Target, large ribosomal subunit protein eL18: MAKKIRKTNPVLVQLVRYLKIKSHENNAPIWKDIAERLERPLKNWANVNISRIERYANENEVVIVPGKVLSCGDLSKKITIAAWSFSKKAREKIEKAGGRCISIEQLVEENPEGKNVRIIG

Starting binder, a nanobody (VHH): QLQLVESGGGLVQAGGSLRLSCTASGSPGNMGWFRQGPGKEREFVAVIFSSGGITYYVDSVKGRFTISRDNAKNTLYLQMNSLKSEDTAVYYCAAVDSDRSNDYYWGKGTRVTVSS

Structure prediction before any mutation:
């Protein structure tokens, strides 16, 4: 049986494939977990407001959201957040608190083994 | 809505080089090159992830092809070196809209023919 990714977005398919490869290469199960979450139908993707990040994440943590970061709530903590996308207002709030907004693939490049990364979503 | 226009295809001898371009209207996010050879399905060639320049290639082109982008010109490139007859295909540009949706778009393609 062919092992076929079922998404029609060709660039998303390649991100999913990239994550699975990096999971294997670096013995980092987190990237496979994120890839499988991104393979789910769009309606099942994470949509995570800043308020949820503030509630669950600690100062100076690295967070990954397998979906979109939304802008509702306030963020007082310095957090690095990787996601598929950020609303403009969410990006502004994260950066104003001293944090970073990065792509999922950038997080993999910076931290290939996926250590000390919290999944929210 | 993104529109993608490829150019740079043509006829080239095996061992030669060719550079493809794809100009995007709007604000593209991740972009990639795909190709469809005679009688084959469209297949992945290379992707450049986000403005950070992280790249990923299919094994058969690794070391021979280089994907890059010029964000000021909204233009994606594929430098193809050491071309082989197996690289003969219509090459398609694909892109997602940057931060607004999960919509994706294809160009109309540009033909590359590698003669033996």
């Amino acid at each position: 049986m062919a092992k076929k990714i079922r998404k029609t977005n060709p660039v998303l398919v390649q991100l999913v494939r990239y994550l699975k490869i990096k999971s294997h290469e670096n013995n980092a199960p987190i990237w496979k977990d994120i890839a499988e979450r991104l393979e789910r139908p769009l309606k099942n993707w994470a949509n995570v407001n800043i308020s949820r990040i503030e509630r669950y994440a600690n100062e100076n943590e690295v967070v990954i959201v397998p979906g979109k970061v939304l802008s509702c709530g306030d963020l007082s903590k310095k957090i690095t957040i990787a996601a598929w996308s950020f609303s403009k207002k969410a990006r502004e709030k994260i950066e104003k608190a001293g944090g970073r907004c990065i792509s999922i693939e950038q997080l993999v490049e910076e931290n290939p083994e996926g250590k000390n990364v919290r999944i929210i979503g | 809505q993104l529109q993608l226009v490829e150019s740079g295809g043509g006829l080239v001898q095996a061992g030669g080089s060719l550079r493809l371009s794809c100009t995007a209207s709007g604000s593209p996010g991740n972009m990639g090159w795909f190709r469809q050879g005679p009688g084959k399905e469209r297949e992945f060639v290379a992707v450049i992830f986000s403005s950070g320049g992280i790249t990923y290639y299919v094994d058969s082109v690794k070391g021979r092809f280089t994907i890059s982008r010029d964000n000021a010109k909204n233009t994606l490139y594929l430098q193809m070196n050491s071309l082989k007859s197996e690289d003969t295909a219509v090459y398609y540009c694909a892109a997602v809209d940057s931060d607004r949706s999960n919509d994706y778009y294809w160009g109309k393609g540009t033909r590359v023919t590698v003669s033996s």

The site centered on a target helix carrying P10, V11, Q14, L15, Y18 and I21, preceded by the loop residues T8 and N9. It also took in target L42, the loop at W84 and S85, and the helical glutamates E105 and E109. Residues are numbered sequentially along each chain, not by an antibody scheme, and all mutations were in the binder. Each candidate was built on and compared with the template, the best design up to that point. Every structure and effect on binding reported here came from computation rather than experiment.

The first candidate carried Y104N. In the starting design, Y104 lay against target T8, N9 and P10 and hydrogen-bonded to the T8 backbone. The candidate scored far below the template. No reliable binding pose was predicted, possibly because asparagine is too short and polar to cover the surface under the tyrosine ring.

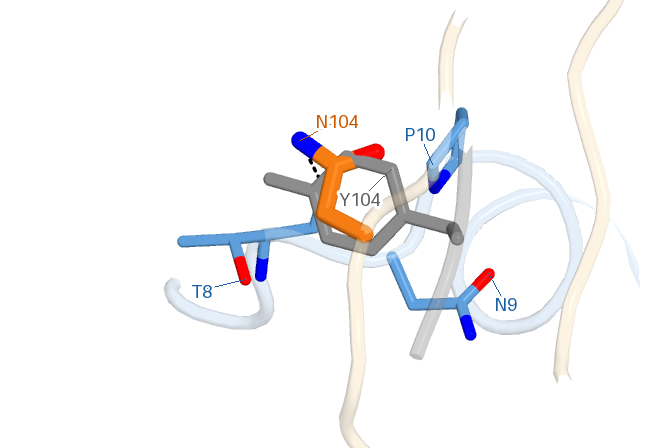
Y104N beside target T8, N9 and P10, with the old side chain gray, the new one orange and target residues blue. Dashes in these pictures mark polar contacts in a single prediction; the text goes by what most predictions agree on, which may be fewer bonds.

Y104L put an aliphatic side chain in place of the same ring on target T8, N9 and P10. It scored below the template, and its placement on the target was uncertain. Leucine is hydrophobic, but it probably could not stand in for a flat ring that also supplies a hydroxyl group.

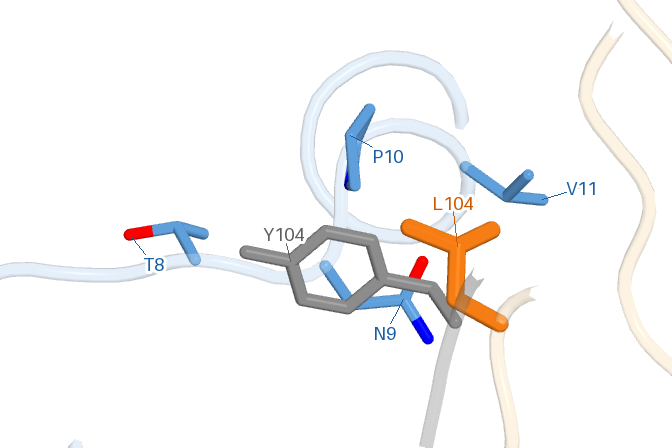
Y104L with target T8, N9, P10 and V11.

V47T+S50R+Y104A changed a valine resting on target Q14, a serine grazing target E105 and the tyrosine over target T8 to P10. The result fell far below the template, with no dependable pose. Removal of the ring was a plausible cause, although the effects of the three mutations could not be separated.

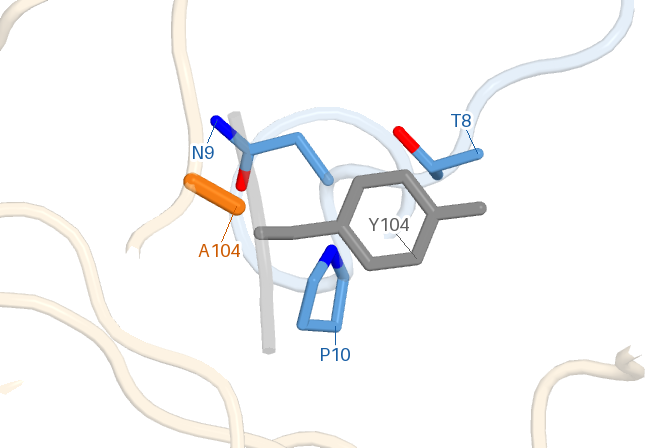
Y104A with target T8, N9 and P10.

In M31W+S50D+I54Y, the original methionine and serine only brushed target V11 and E105, respectively, whereas I54 sat against target Y18, E105 and E109. This candidate scored below the template. Its contacts could not be assigned, but an aspartate near the target's glutamates or the bulk of the new rings may have been unfavorable.

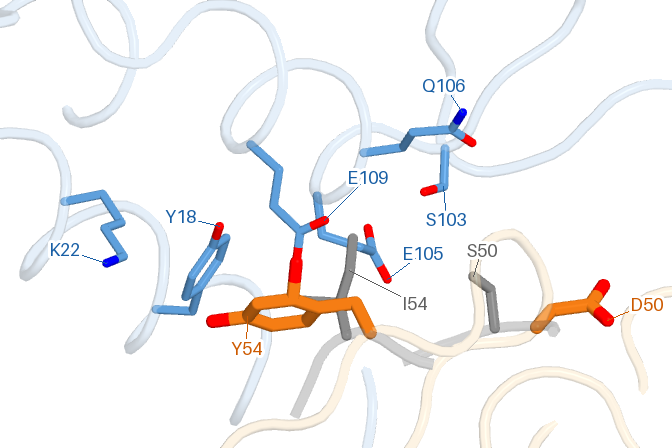
I54Y and S50D near target Y18, E105 and E109.

V96W+D99I+Y104N enlarged a valine touching target V11, removed a charge at the fringe of target K68 and S85, and shortened the side chain over target T8 to P10. It came out below the template and lacked a reliable pose. The drop was smaller than with Y104N alone, a difference that no modelled contact explained.

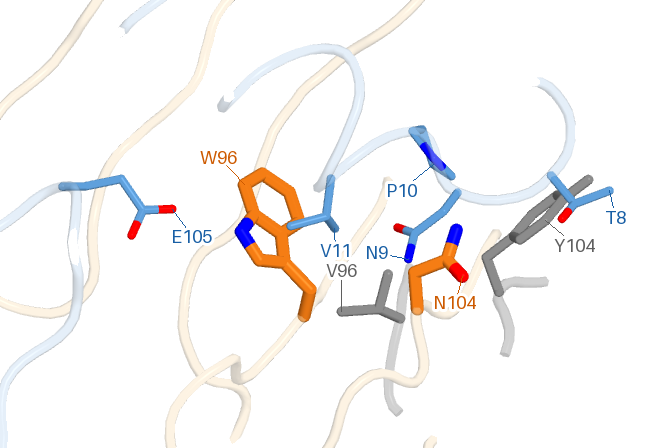
Y104N and V96W with target T8, N9, P10 and V11.

Y104H exchanged the tyrosine on target T8, N9 and P10 for a smaller, more polar ring. The candidate scored below the template, and no pose could be trusted. Histidine, like leucine, cost less than asparagine, suggesting that a ring or a hydrophobic side chain replaced part of what tyrosine provided.

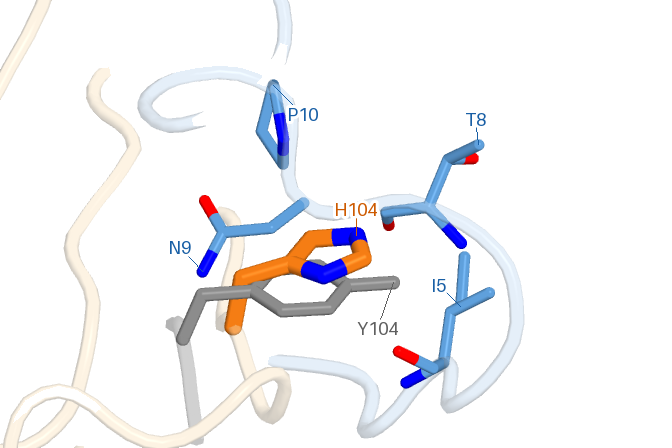
Y104H with target I5, T8, N9 and P10.

G29Y+I54S+N102T altered a glycine with no consistent partner, the isoleucine on target Y18, E105 and E109, and an asparagine beside target L42. That asparagine also hydrogen-bonded to target W84 and made a backbone hydrogen bond with target N9. The combination scored below the template and could not be placed with confidence. Shortening residue 54 or 102 may have removed useful contacts, but neither change was isolated.

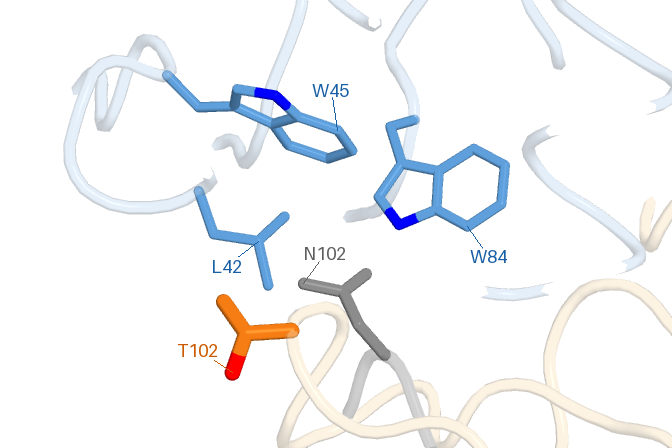
N102T among target L42, W45 and W84.

N30F+F49Y+Y104Q involved the asparagine on target V11, the phenylalanine against target L15, Y18 and E105, and the tyrosine over target T8 to P10. Its score lay far below the template's, and its binding mode was unresolved. This agreed with the other replacements of Y104, though the accompanying mutations may have contributed.

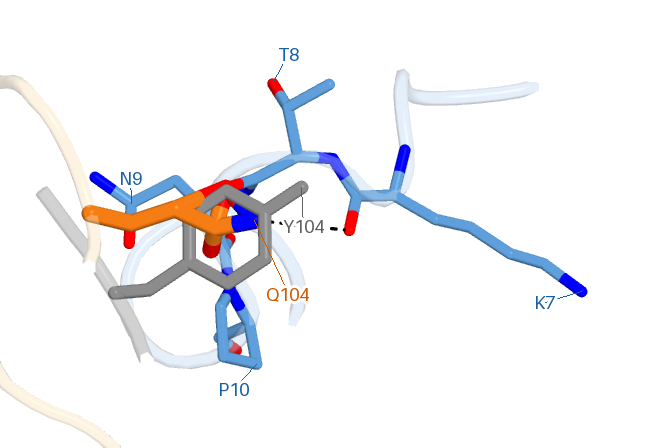
Y104Q with target K7, T8, N9 and P10.

I54R placed a positive charge where isoleucine had touched target Y18, E105 and E109. It scored far below the template. With no reliable pose, there was no evidence of a salt bridge to either glutamate. The position appeared to favor the compact, branched shape of isoleucine despite the acidic residues around it.

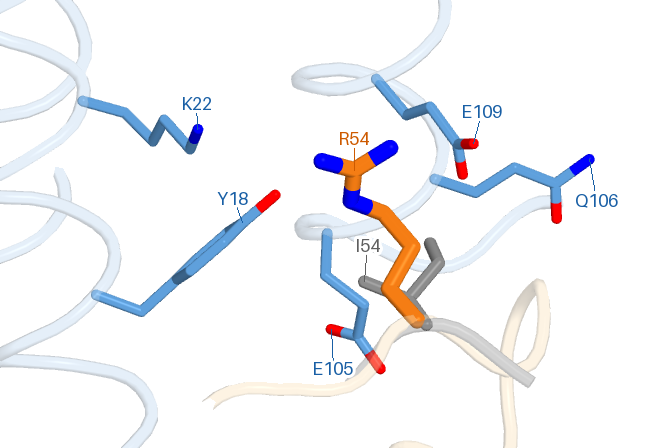
I54R laid onto the template's pose, near target Y18, E105 and E109.

V96T swapped a methyl group for a hydroxyl on the residue touching target V11. This candidate scored above the template and replaced it. T96 kept the V11 contact, and binder V47 now reached target V11 as well. Threonine has nearly the same branched shape as valine, which probably preserved the packing. No hydrogen bond to the target appeared at this position, so the contacts explained the gain only in part.

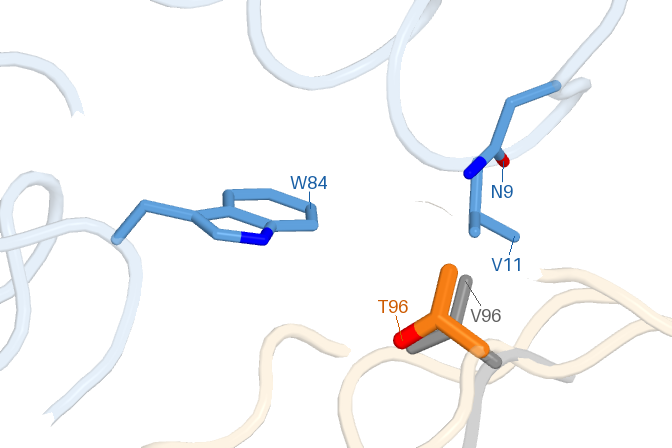
V96T with target N9, V11 and W84.

On the template now carrying V96T, N30G+V47A+F49Y changed three residues facing the target helix at the center of the site. N30 had touched target V11, V47 target V11 and Q14, and F49 target L15, Y18 and E105. The candidate scored far below the template and gave no trustworthy pose. Trimming two side chains may have left gaps, or the hydroxyl added at position 49 may have fitted poorly.

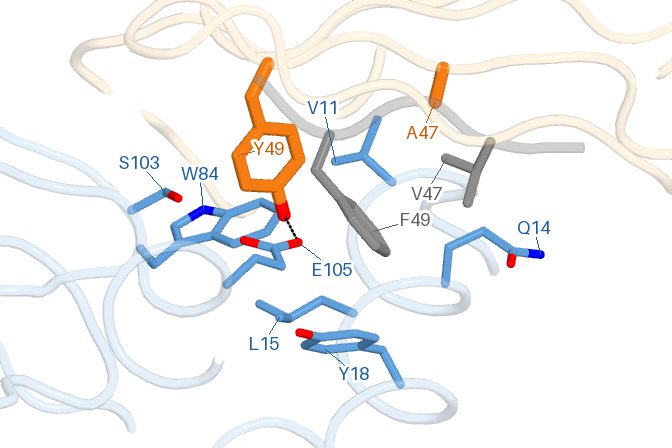
F49Y and V47A facing target V11, Q14, L15, Y18 and E105.

S50E+S101H+N102D replaced serines that skimmed target E105 and W84, respectively, along with N102. In this template, N102 lay against target L42 and formed a backbone hydrogen bond and a further hydrogen bond with target N9. The candidate scored below the template.

E50 remained marginal, while H101 touched target W45, K68 and W84, hydrogen-bonded to target W84 and S85, and made a backbone hydrogen bond with target N9. However, D102 kept only its L42 contact, binder V47 left target V11, and binder F49 and I54 both left target Y18. These losses may have outweighed the histidine's new contacts.

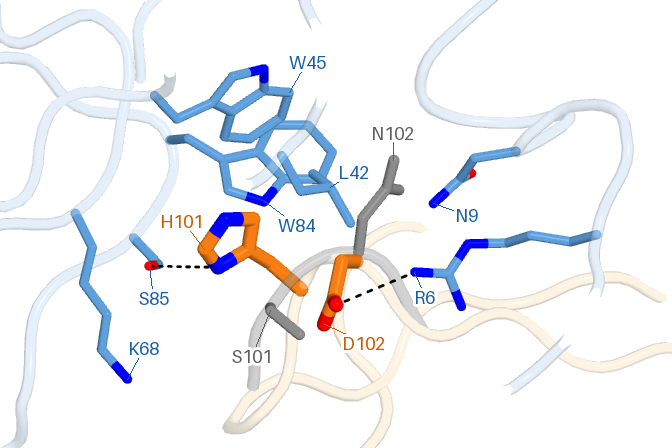
S101H and N102D among target N9, L42, W45, K68, W84 and S85.

F49R substituted a flexible, charged side chain for the ring lying on target L15, Y18 and E105. The score fell far below that of the template, and no convincing pose emerged. As at position 54, a nearby glutamate apparently did not compensate for giving up hydrophobic packing.

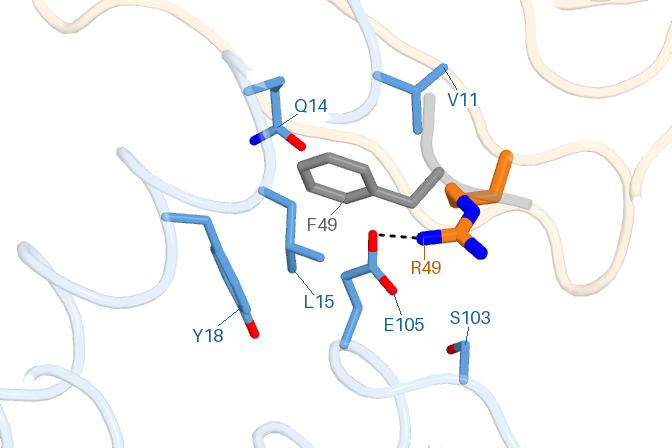
F49R with target V11, L15, Y18 and E105.

N102D, made on its own, turned an amide into a carboxylate on the residue that lay against target L42 and hydrogen-bonded to target N9. It scored below the template. D102 stayed on L42 but no longer bonded to N9, and binder V47 again lost contact with target V11. The missing link to N9 was a likely cause in this background, since an aspartate side chain cannot donate a hydrogen bond as asparagine can.

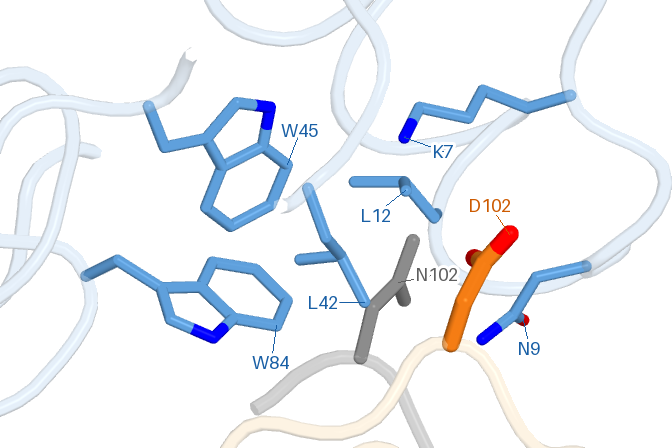
N102D among target N9, L42, W45 and W84.

F49T+N102Q+Y104T removed the ring on target L15, Y18 and E105, lengthened the amide at target N9 and L42, and removed the ring on target T8 to P10. It scored far below the template, without a dependable pose. Losing both aromatic side chains was a likely cause, given the single mutations at those positions, but the share of each change was unknown.

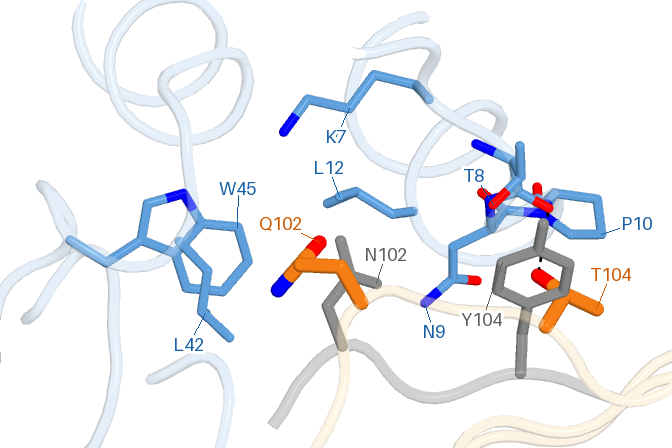
N102Q and Y104T with target T8, N9, P10, L42 and W45.

N30S+S101P+N102D shortened the asparagine on target V11, put proline in place of the serine skimming target W84, and added a charge to the residue at target N9 and L42. The candidate scored far above the template and became the new one, retaining V96T.

S30 still touched target V11. P101 rested against target W84 and S85 and took over the backbone hydrogen bond to target N9, while D102 hydrogen-bonded to W84. Binder F49 gained contact with target V11, and binder Y56 with target Y18. Meanwhile, binder V47 left target V11 and Q14, and binder Y104 lost its bond to the target T8 backbone. Proline may have stiffened the binder loop in a shape that kept N9 engaged and turned the aspartate toward W84. Because N102D alone had lowered the score, the gain evidently required N30S, S101P or both, but neither was tested separately.

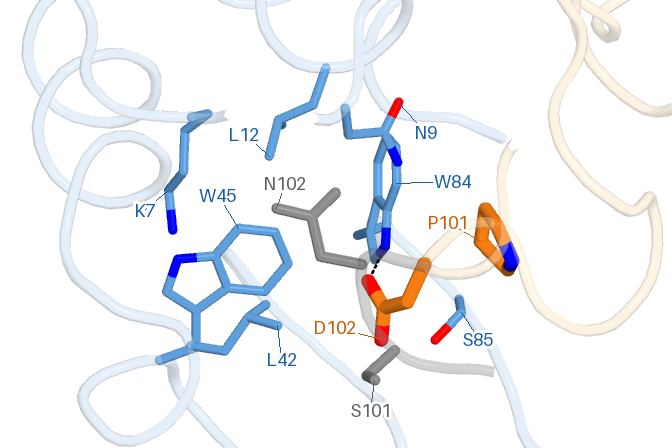
N102D and S101P among target N9, L42, W45, W84 and S85.

I54L moved the branch point of the side chain lying against target Y18, E105 and E109, leaving its size unchanged. Its score came in far below the template's. L54 touched the same target residues and binder Y104 regained its bond to the target T8 backbone, but binder F49 lost contact with target Y18. Leucine may have disturbed the packing that positions 49 and 54 shared around Y18, although so modest a change in contacts did not fully explain so large a drop.

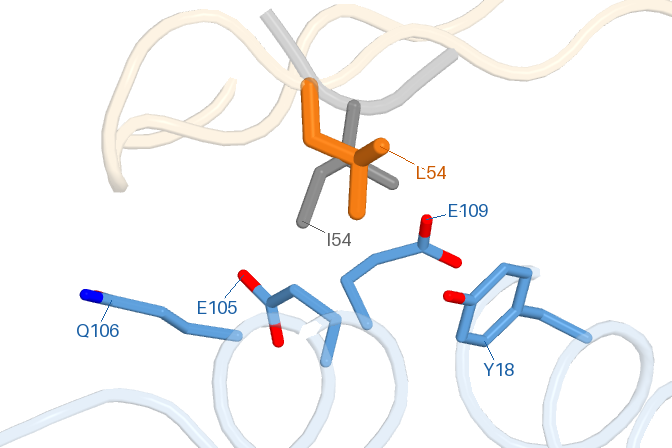
I54L with target Y18, E105, Q106 and E109.

T96V+P101T+D102S restored the original valine at target V11, replaced the proline that engaged target N9, W84 and S85, and shortened the aspartate bonded to W84. This candidate scored far below the template. V96 still met target V11, but T101 only grazed N9, W84 and S85, and S102 only grazed N9, with no hydrogen bond from either. Binder S30 and F49 also came away from target V11. Weaker anchoring of the loop was the probable cause, and reversing V96T may have added to it.

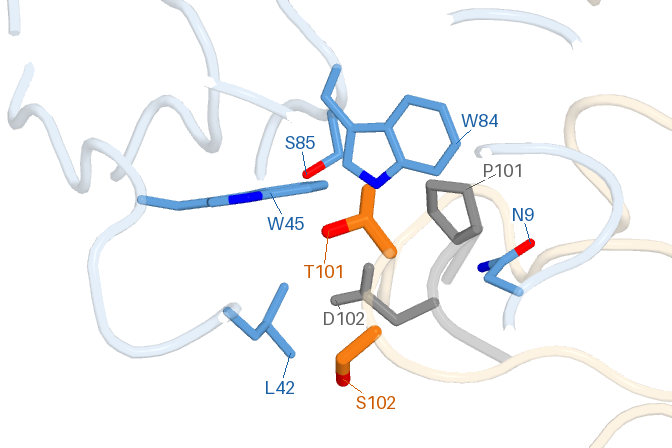
P101T and D102S among target N9, L42, W45, W84 and S85.

The best design overall was N30S+V96T+S101P+N102D. It scored far above the starting nanobody, and its interface was predicted with confidence.

Final sequence: QLQLVESGGGLVQAGGSLRLSCTASGSPGSMGWFRQGPGKEREFVAVIFSSGGITYYVDSVKGRFTISRDNAKNTLYLQMNSLKSEDTAVYYCAATDSDRPDDYYWGKGTRVTVSS

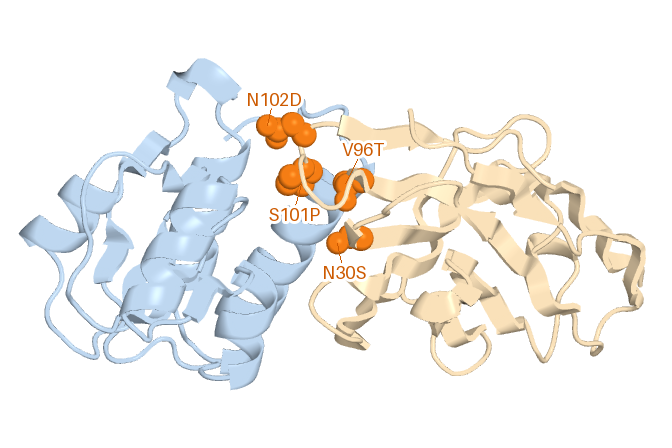
The final complex, with the target pale blue, the binder pale orange and the side chains that differ from the start as orange spheres.

Taken together, the predictions favored a binder that covered the target helix from P10 to I21 with aromatic and branched side chains. Tyrosine was preferred at binder position 104 over target T8 to P10, phenylalanine at 49 against target V11, L15, Y18 and E105, and isoleucine at 54 against target Y18, E105 and E109. Binder F34 and W106 on target P10, F44 on target Q14, Y56 along the helix and S51 at target E105 completed this surface, though none was varied. Near target V11, threonine did better than valine at position 96, and serine was accepted at 30. The best arrangement of the binder loop paired P101 with D102, providing a backbone hydrogen bond to target N9 along with packing and a hydrogen bond at target W84.

The predictions disfavored every candidate that replaced binder F49, I54 or Y104, even when the change was as conservative as I54L. They also argued against arginine at 49 or 54 despite the target's nearby glutamates, against aspartate at 102 without supporting mutations, and against loop changes that gave up the hydrogen bonding to target N9.